Side-chain swaps in a nanobody designed against a Rhodococcus cupin protein

The target is an (S)-ureidoglycine aminohydrolase cupin domain-containing protein from Rhodococcus.

Target sequence: MTGVVAWQSGPHTEARTTNLDYHRLPDEQVVHGPAPRVGERVLGDFAGTTVGVWEIEPSISSDVEIDEVFVVLSGHATVQFEDGTPDLELVPGSVVRVRSGQKTRWIVRETLRKVFVAAASD

Starting nanobody binder, numbered sequentially along the chain: DVQLVESGGGSVQAGGSLRLSCAASGRTFILLVMAWFRQAPGKEREFVVAINLVVGRTSYADSVKGRFTISVDNAKDTVYLQMNSLKPEDTAVYYCAARISGKHSPERYDYWGLGTQVTVSS

Backbone model:
């Protein structure tokens, strides 16, 4: 169970080290190799978005993106796009905007941890 | 907003075949996975098969491997379930389901059809 707003009055959350809730990526999203662990913690809702921390182990996976901005805290990955958008290299400090419906392949070389701000579902 | 409509259900003798269709409409570009589930009277709904709409990978329940085949017509946003060598235990309502990404809640399906009845007689 997650989704508690960690930054009510009082201290904020340290995103680099906060504990996450882990699960295995569903097999049908894995392009090659064993399914990686994916970690997530929702920090709270803000202005029609959900804010959280997310992490994935080294892997190759496919996805269809949602409207989201994220900041990479650690790790390295390449994101490939089916629509001809050039490959995107993710390194610590990368700030990225992905849009709903973009079809991607994530090649994660080092465990990648990010803070995300994503459009709330529905 | 996505709608899923199943068709192709019916009655057939054991050993026979049926082909189910699931047509998706609306914002179909957001879908990552389409799947079939089934529910027999008095039993819990169970997974049958899924297909990743981006890379074409499939995952089948052990009970249907070798007998059922999922395929997709991307031009029509339609998936098909070819069911061969049907057995009385395949009798169930078959539901089409679809999942968007968000890298959240693994195996949660966001959209469901109303189902189509398959009856296999001895």
């Amino acid at each position: 169970m997650t989704g508690v707003v960690a930054w009510q009055s009082g201290p904020h959350t340290e995103a680099r080290t906060t504990n996450l809730d882990y699960h295995r990526l569903p097999d049908e999203q894995v392009v090659h190799g064993p399914a990686p662990r994916v970690g997530e913690r929702v920090l709270g809702d803000f202005a029609g978005t959900t804010v959280g921390v997310w992490e994935i182990e080294p892997s190759i996976s496919s996805d269809v993106e949602i409207d989201e901005v994220f900041v990479v805290l650690s790790g390295h990955a390449t994101v490939q796009f089916e629509d001809g958008t050039p490959d995107l290299e993710l390194v610590p400090g990368s700030v990225v905007r992905v849009r709903s419906g973009q079809k991607t392949r994530w090649i994660v070389r080092e465990t990648l941890r990010k803070v995300f701000v994503a459009a709330a579902s529905d | 907003d996505v709608q899923l409509v199943e068709s192709g259900g019916g009655s057939v003798q054991a050993g026979g075949s049926l082909r189910l269709s699931c047509a998706a409409s609306g914002r179909t570009f957001i879908l990552l996975v389409m799947a079939w589930f089934r529910q027999a009277p008095g039993k819990e709904r169970e997974f049958v098969v899924a297909i990743n709409l981006v890379v074409g990978r499939t995952s089948y329940a052990d009970s249907v491997k070798g007998r059922f085949t999922i395929s997709v017509d991307n031009a029509k946003d339609t998936v098909y379930l070819q069911m061969n060598s049907l057995k009385p235990e395949d009798t169930a309502v078959y539901y089409c389901a679809a999942r968007i990404s968000g890298k959240h809640s693994p195996e949660r399906y966001d959209y469901w059809g109303l189902g189509t009845q398959v009856t296999v007689s001895s």

All structures and binding outcomes described here are computed predictions rather than measurements.

Trial 1 swaps F29→T in CDR1 and R99→Q in CDR3. By the model's reckoning, this variant binds far more weakly than the parent sequence, meaning the best design so far, here the starting one. In the parent, F29 rests against target G101, while R99 touches target P26 and forms a salt bridge with E28. The variant cannot be placed reliably on the target. Losing either the aromatic ring or the positive charge could be responsible.

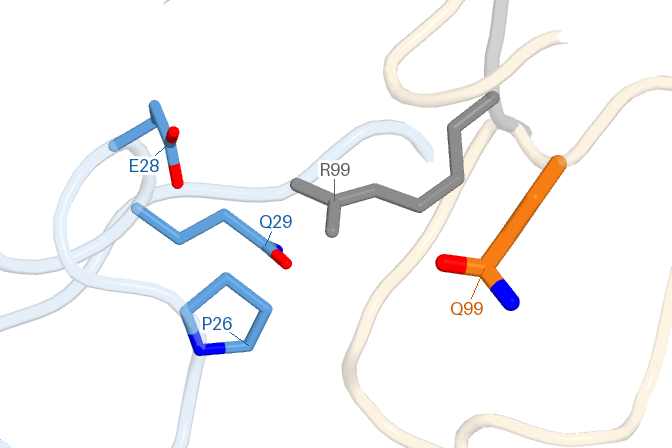
R99→Q near target P26, E28 and Q29, with the old side chain gray, the new one orange and target residues blue. In every panel, a dashed line is a polar contact in that particular model; a bond that most other predictions lack is treated as absent in the text.

Trial 2 combines L31→I in CDR1 with V55→T in CDR2. With these in place, the binder is expected to bind much worse, and no dependable complex emerges. Parent L31 only grazes target V64, and V55 lies against target S62. Isoleucine moves a branch closer to the backbone and threonine adds a hydroxyl, but such modest contacts do not explain so large a loss.

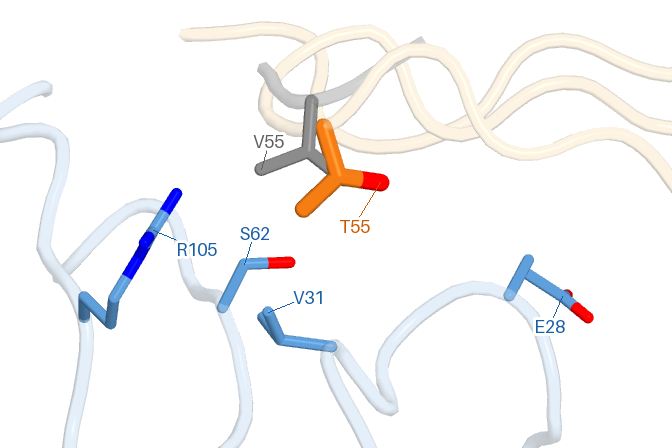
V55→T laid onto the earlier design's pose, near target E28, V31, S62 and R105.

Trial 3 makes R57→K in CDR2 and H104→Y in CDR3. Swapping in this pair is predicted to give a stronger binder. R57 hydrogen-bonds to the target backbone at V30 and V31, whereas K57 bonds to it at D27 and V30 and touches E28. H104 merely brushes target E40. Y104 settles among target E40, W54, I66, E68 and F116 and hydrogen-bonds to E68 and K114. A longer aromatic side chain with a polar tip suits this partly hydrophobic, partly charged pocket and probably contributes, although neither swap is tested alone. Both are carried forward.

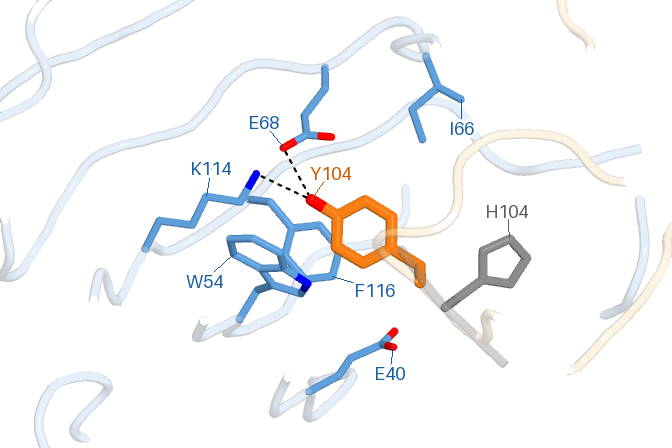
H104→Y among target E40, W54, I66, E68, K114 and F116.

Trial 4 introduces V33→K, N52→Q and P106→Y, one in each CDR. Carrying them, the binder is severely impaired in predicted binding and has no well-defined position on the target. In the parent, V33 touches target E28, N52 hydrogen-bonds to the E28 backbone and to S62, and P106 lies against target H23 and P26. All three replacements are larger, so crowding is a plausible cause.

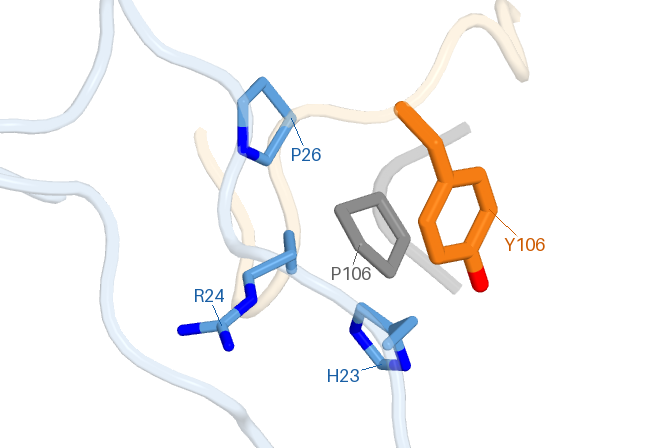
P106→Y laid onto the earlier design's pose, near target H23, R24 and P26.

Trial 5 tests N52→Y and V54→E in CDR2 with P106→H in CDR3. The model rates this variant far weaker than the parent sequence and leaves its placement uncertain. Tyrosine is unlikely to reproduce the short link that N52 makes between target E28 and S62, and histidine lacks proline's restraint on the loop. Glutamate could in principle pair with target K103, which V54 touches, but no benefit shows in this combination.

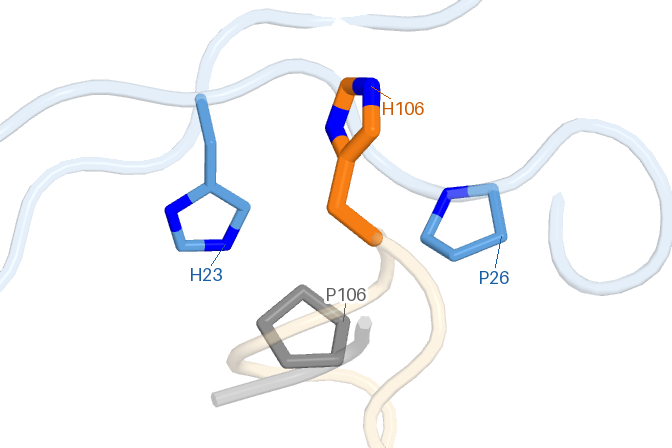
P106→H laid onto the earlier design's pose, near target H23 and P26.

Trial 6 makes R27→K and L32→K in CDR1 and K103→R in CDR3. With these in place, predicted binding is much worse and the complex is unresolved. Parent R27 only skims target S100, but L32 fits against target Q29, D63 and V64. Binder K103 touches target W54 and W106, bonds through its backbone to W54, and forms salt bridges with D63 and E65. Charge may be unwelcome at position 32, or arginine's broader head may not fit at 103.

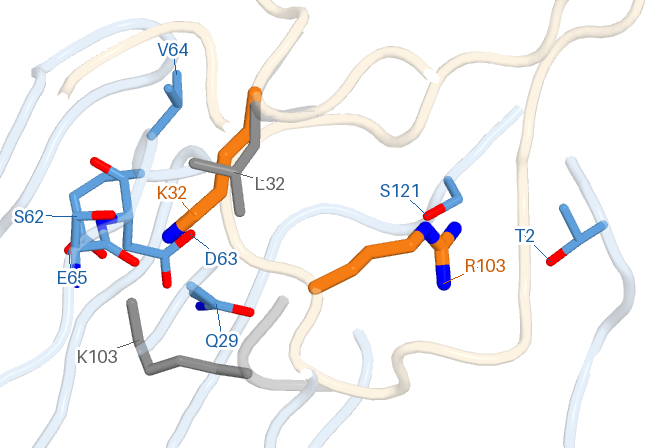
K103→R and L32→K laid onto the earlier design's pose, near target Q29, S62, D63, V64 and E65.

Trial 7 changes only R108→T in CDR3. This swap is expected to leave the binder weaker. Neither residue holds a lasting contact with the target, and binder V54 even gains one with target S62, so the contacts do not explain the result. Removing a positive charge near an acidic surface is one possible cost.

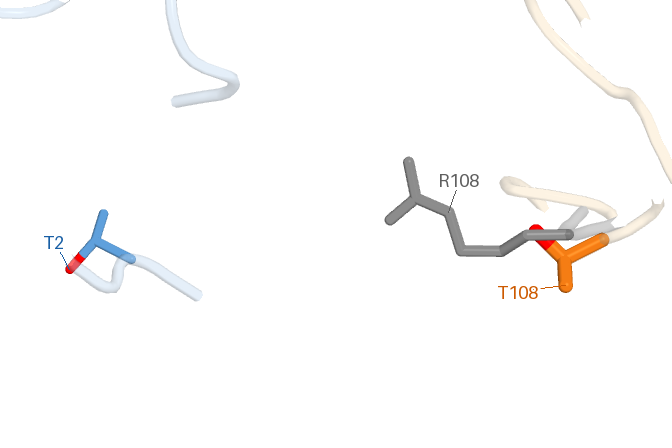
R108→T with target T2.

Trial 8 makes the single swap A50→Y in CDR2. Carrying it, the binder is improved in predicted binding. Both residues touch target E28, but the ring offers more surface, and the interface shifts. Binder V54 gains target S62, V55 moves from S62 to R105, and the G102 backbone bonds to target Q29. Meanwhile, binder K57 loses its contact with E28 and P106 its contact with P26. Tyrosine probably fills space that alanine leaves beside the target's short D27–Q29 helix. Y50 joins the parent sequence.

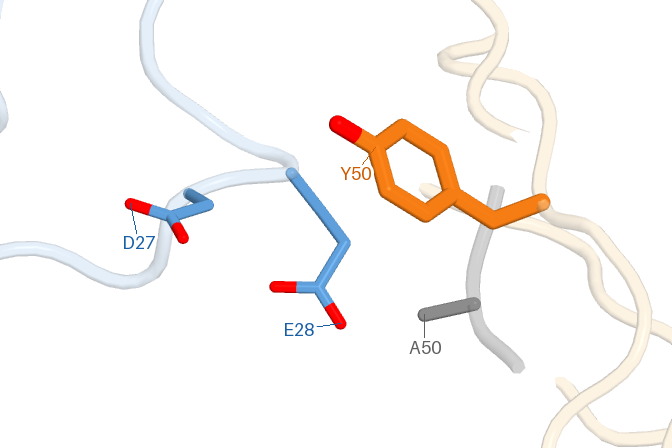
A50→Y beside target D27 and E28.

Trial 9 combines F29→W, Y50→D and N52→S. By the model's estimate, the variant is far weaker than the parent sequence, with no trustworthy binding geometry. Parent F29 lies against target S100 and G101, where tryptophan would need more room. Aspartate replaces the ring beside target E28 with a like charge, which probably repels. Serine may be too short to keep the bonds from N52 to target E28 and S62.

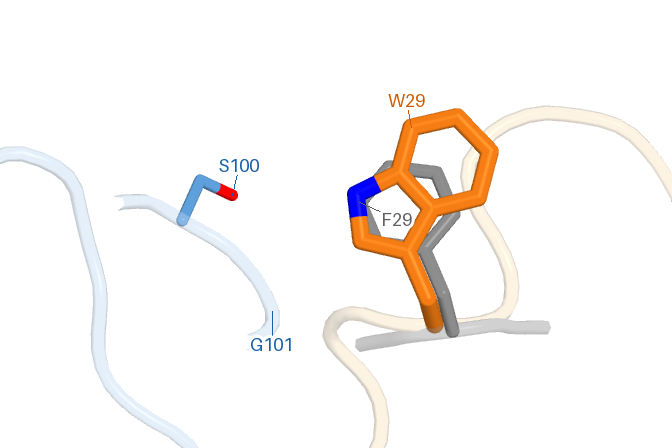
F29→W beside target S100 and G101.

Trial 10 introduces V54→I, R99→V and G102→E. With these in place, the binder is predicted to bind much worse and cannot be positioned with confidence. In the parent, V54 sits against target S62 and K103, R99 touches target P26, and the G102 backbone bonds to target Q29. Glutamate may restrict a loop that relies on glycine while bringing negative charge toward an acidic surface, though the other swaps could matter as much.

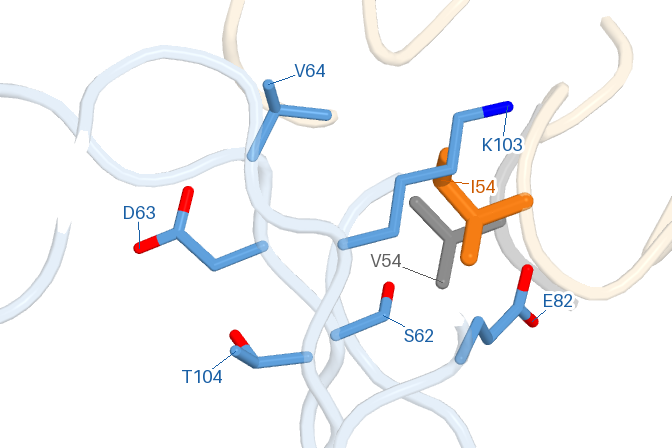
V54→I laid onto the earlier design's pose, near target S62, D63, V64, K103 and T104.

Trial 11 pairs V55→T with Y104→H. Swapping them in gives a weaker predicted binder. V55 rests against target V31 and R105, while T55 only brushes these and S62. H104 hydrogen-bonds to target E40 and E68 and still touches F116, but lacks tyrosine's contacts with W54, I66 and K114. Binder R27 gains a salt bridge to target D122, and R99 replaces G102 in bonding to target Q29. These polar gains apparently do not make up for the looser packing.

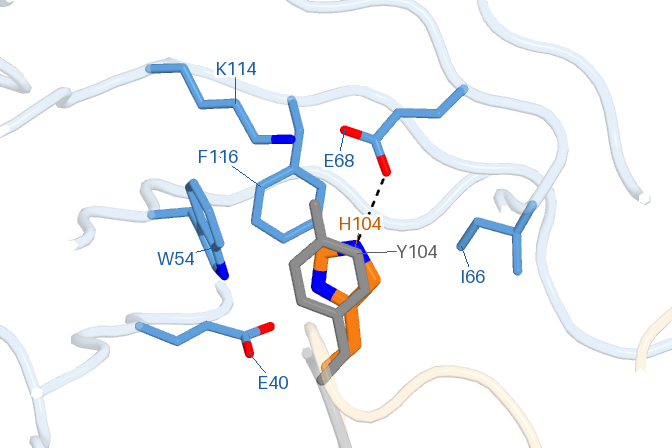
Y104→H among target E40, W54, I66, E68, K114 and F116.

Trial 12 makes F29→W, K57→G and K103→I. Carrying these, the binder is greatly impaired in modelled binding and finds no reliable placement. Tryptophan again adds bulk beside target S100 and G101, and glycine cannot supply the bonds from K57 to the target backbone at D27 and V30. Isoleucine removes the like-charge pairing of binder K103 with target K114, but also its salt bridges to D63 and E65, which may be the greater cost.

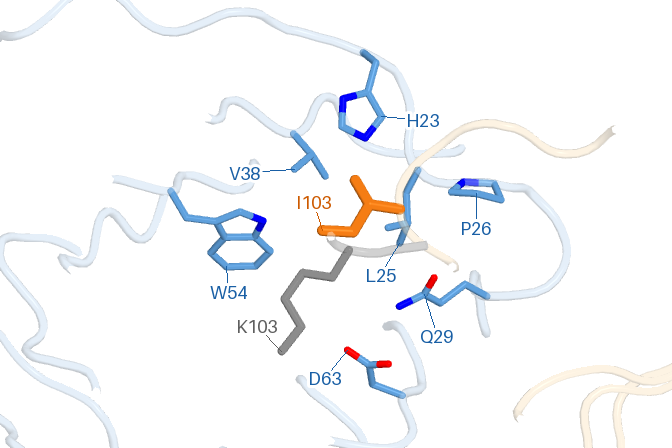
K103→I laid onto the earlier design's pose, near target P26, Q29, W54 and D63.

Trial 13 tests F29→H, V54→N and Y104→I. The model judges this variant weaker than the parent sequence. H29 only grazes target V64 and G101, in place of phenylalanine's firmer contact with S100 and G101. N54 keeps valine's contact with target K103 and adds hydrogen bonds to S62 and the T104 backbone, while I104 loses all steady contact with the tyrosine pocket. Binder Y50 gains a bond to the target D27 backbone, but binder N52 and K103 lose theirs to S62 and W54. The vacated pocket is a likely contributor.

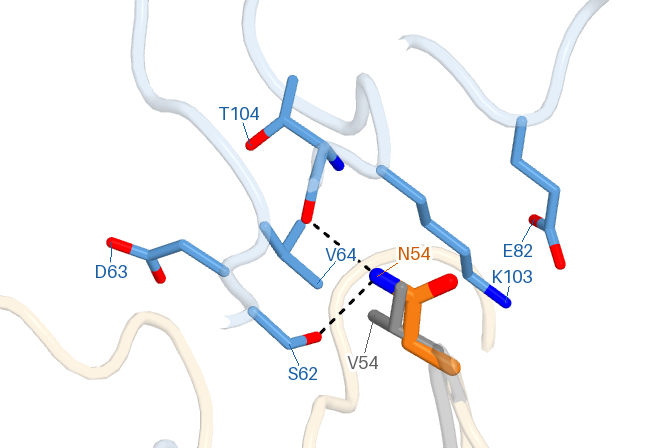
V54→N near target S62, D63, V64, K103 and T104.

Trial 14 combines Y50→A, V55→Q and Y104→N. With these in place, expected binding is far worse and the binder's position is undetermined. Alanine undoes the favorable swap beside target E28, and glutamine puts a longer, polar chain where V55 meets target V31 and R105. Asparagine is probably too small to span the pocket from target W54 to K114.

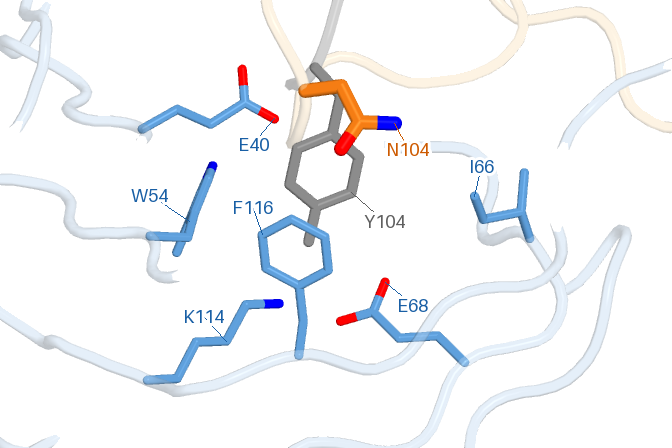
Y104→N among target E40, W54, I66, E68, K114 and F116.

Trial 15 changes only L32→F in CDR1. Swapping it in is predicted to leave the binder much weaker, without a credible model of the complex. Leucine nestles against target Q29, D63 and V64, and a rigid ring may not fit there with the surrounding binder residues as they are.

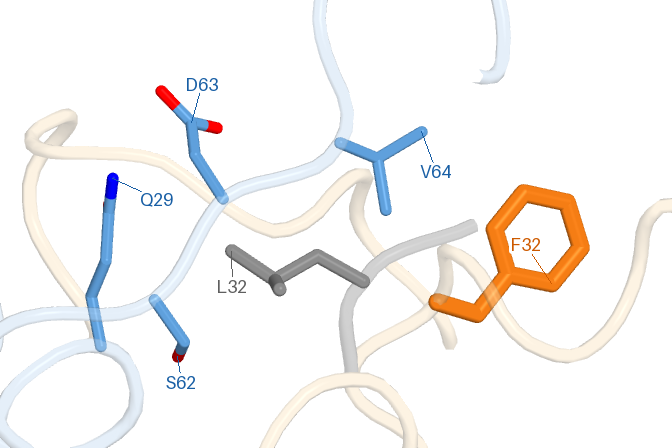
L32→F laid onto the earlier design's pose, near target Q29, S62, D63 and V64.

Trial 16 makes L32→F together with R99→K and Y111→L in CDR3. Carrying all three, the binder is improved in predicted binding. F32 keeps leucine's partners and adds target S62. K99 gives up arginine's contact with target P26 and only skims Q29, and neither residue at 111 steadily touches the target. Binder I30 now meets target V64 and K103. Binder S101 trades its bond to target D63 for one to the V64 backbone, and the backbone bonds from binder G102 to Q29 and binder K103 to W54 disappear. Since L32→F alone is unfavorable, one or both CDR3 swaps may let the loops accommodate the ring. All three are carried forward.

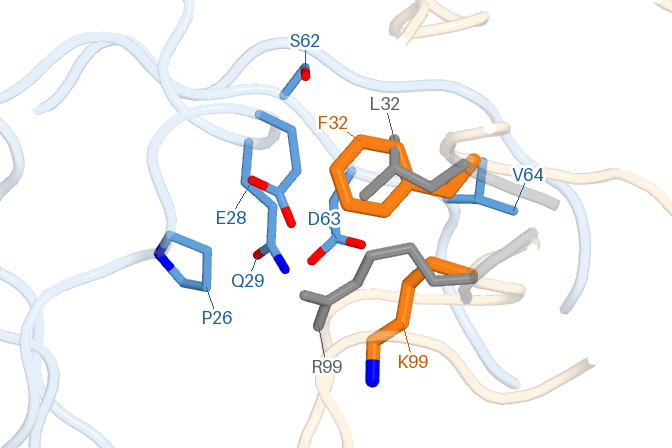
L32→F and R99→K near target P26, E28, Q29, S62, D63 and V64.

Trial 17 introduces Y50→A, K57→S and G102→R. By the model's reckoning, the variant is far weaker than the parent sequence, and its placement is unclear. Parent Y50 touches target D27 and E28 and hydrogen-bonds to D27, while K57 adds a salt bridge to D27 and bonds to the D27 and V30 backbone. The shorter replacements probably release this helix. Arginine may also crowd the spot where the G102 backbone bonds to target D63.

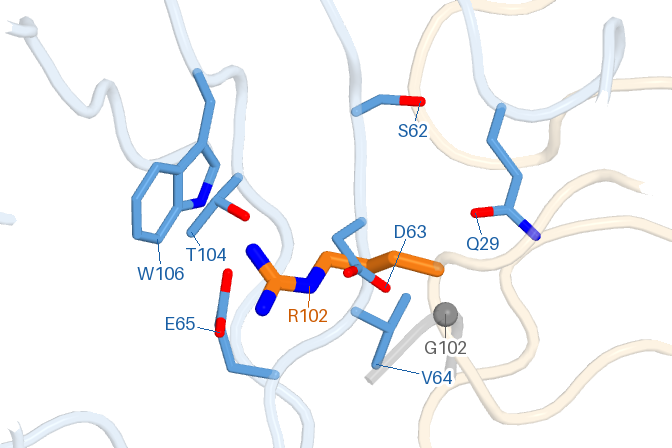
G102→R laid onto the earlier design's pose, near target Q29, S62, D63, V64 and E65.

Trial 18 pairs I100→Y with Y104→I in CDR3. With these in place, the binder is expected to bind worse. Either residue at 100 just grazes target V64. Y104 fills its pocket, now including target A118, and bonds to E68 and K114, whereas I104 touches only I66. This suggests that hydrophobicity alone cannot replace tyrosine's reach and hydroxyl.

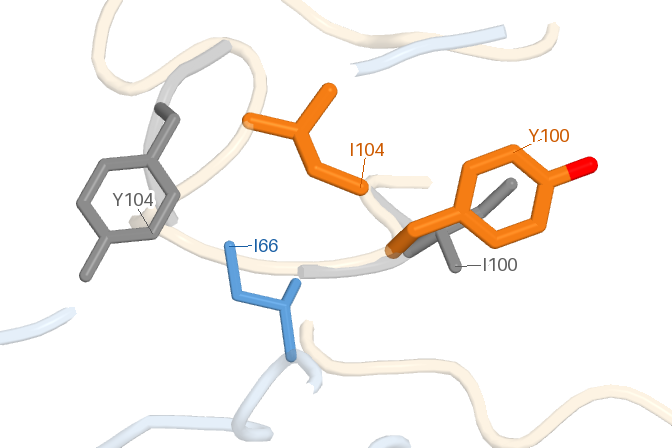
Y104→I and I100→Y with target I66, the old binder laid onto the new pose.

The best design overall comes from trial 16 and carries L32→F, A50→Y, R57→K, R99→K, H104→Y and Y111→L. It has a confidently modelled interface and is predicted to bind far better than the starting design.

Final sequence: DVQLVESGGGSVQAGGSLRLSCAASGRTFILFVMAWFRQAPGKEREFVVYINLVVGKTSYADSVKGRFTISVDNAKDTVYLQMNSLKPEDTAVYYCAAKISGKYSPERYDLWGLGTQVTVSS

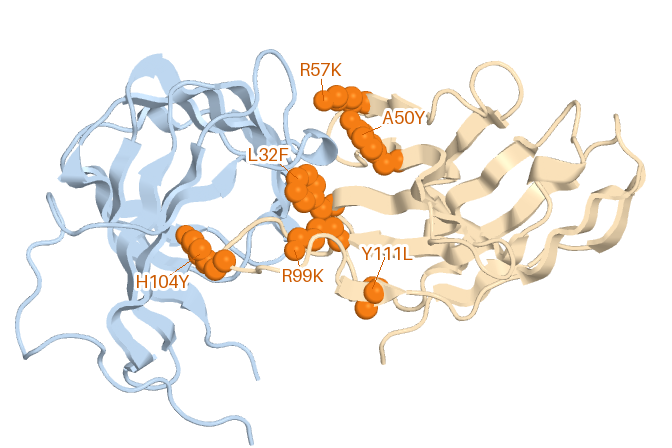
The final complex, with the target pale blue, the binder pale orange and side chains that differ from the start as orange spheres.

Against this target, the predictions favor a tyrosine at binder position 104, with its ring in the pocket lined by target W54, I66 and F116 and its hydroxyl available to E68 and K114. Beside it, they favor a lysine at 103 for target D63 and E65, with binder S101 and G102 bonding to target V64 and D63. The acidic helix at target D27 and E28 is best met by hydrogen-bond donors and positive charge, supplied by binder Y50, N52, K57, R108 and Y109. Nonpolar side chains at binder positions 30, 32, 33, 54 and 55 complete the interface, largely along the target's S62–V64 strand and its neighbors. Phenylalanine at 32 is favored only alongside K99 and L111.

The predictions argue against shrinking Y104 or Y50 and against replacing R108 with threonine. They also disfavor placing acid near target E28, shortening K57, and replacing N52, G102, K103 or P106 of the binder, although these warnings come from combined swaps in which no single change can be blamed.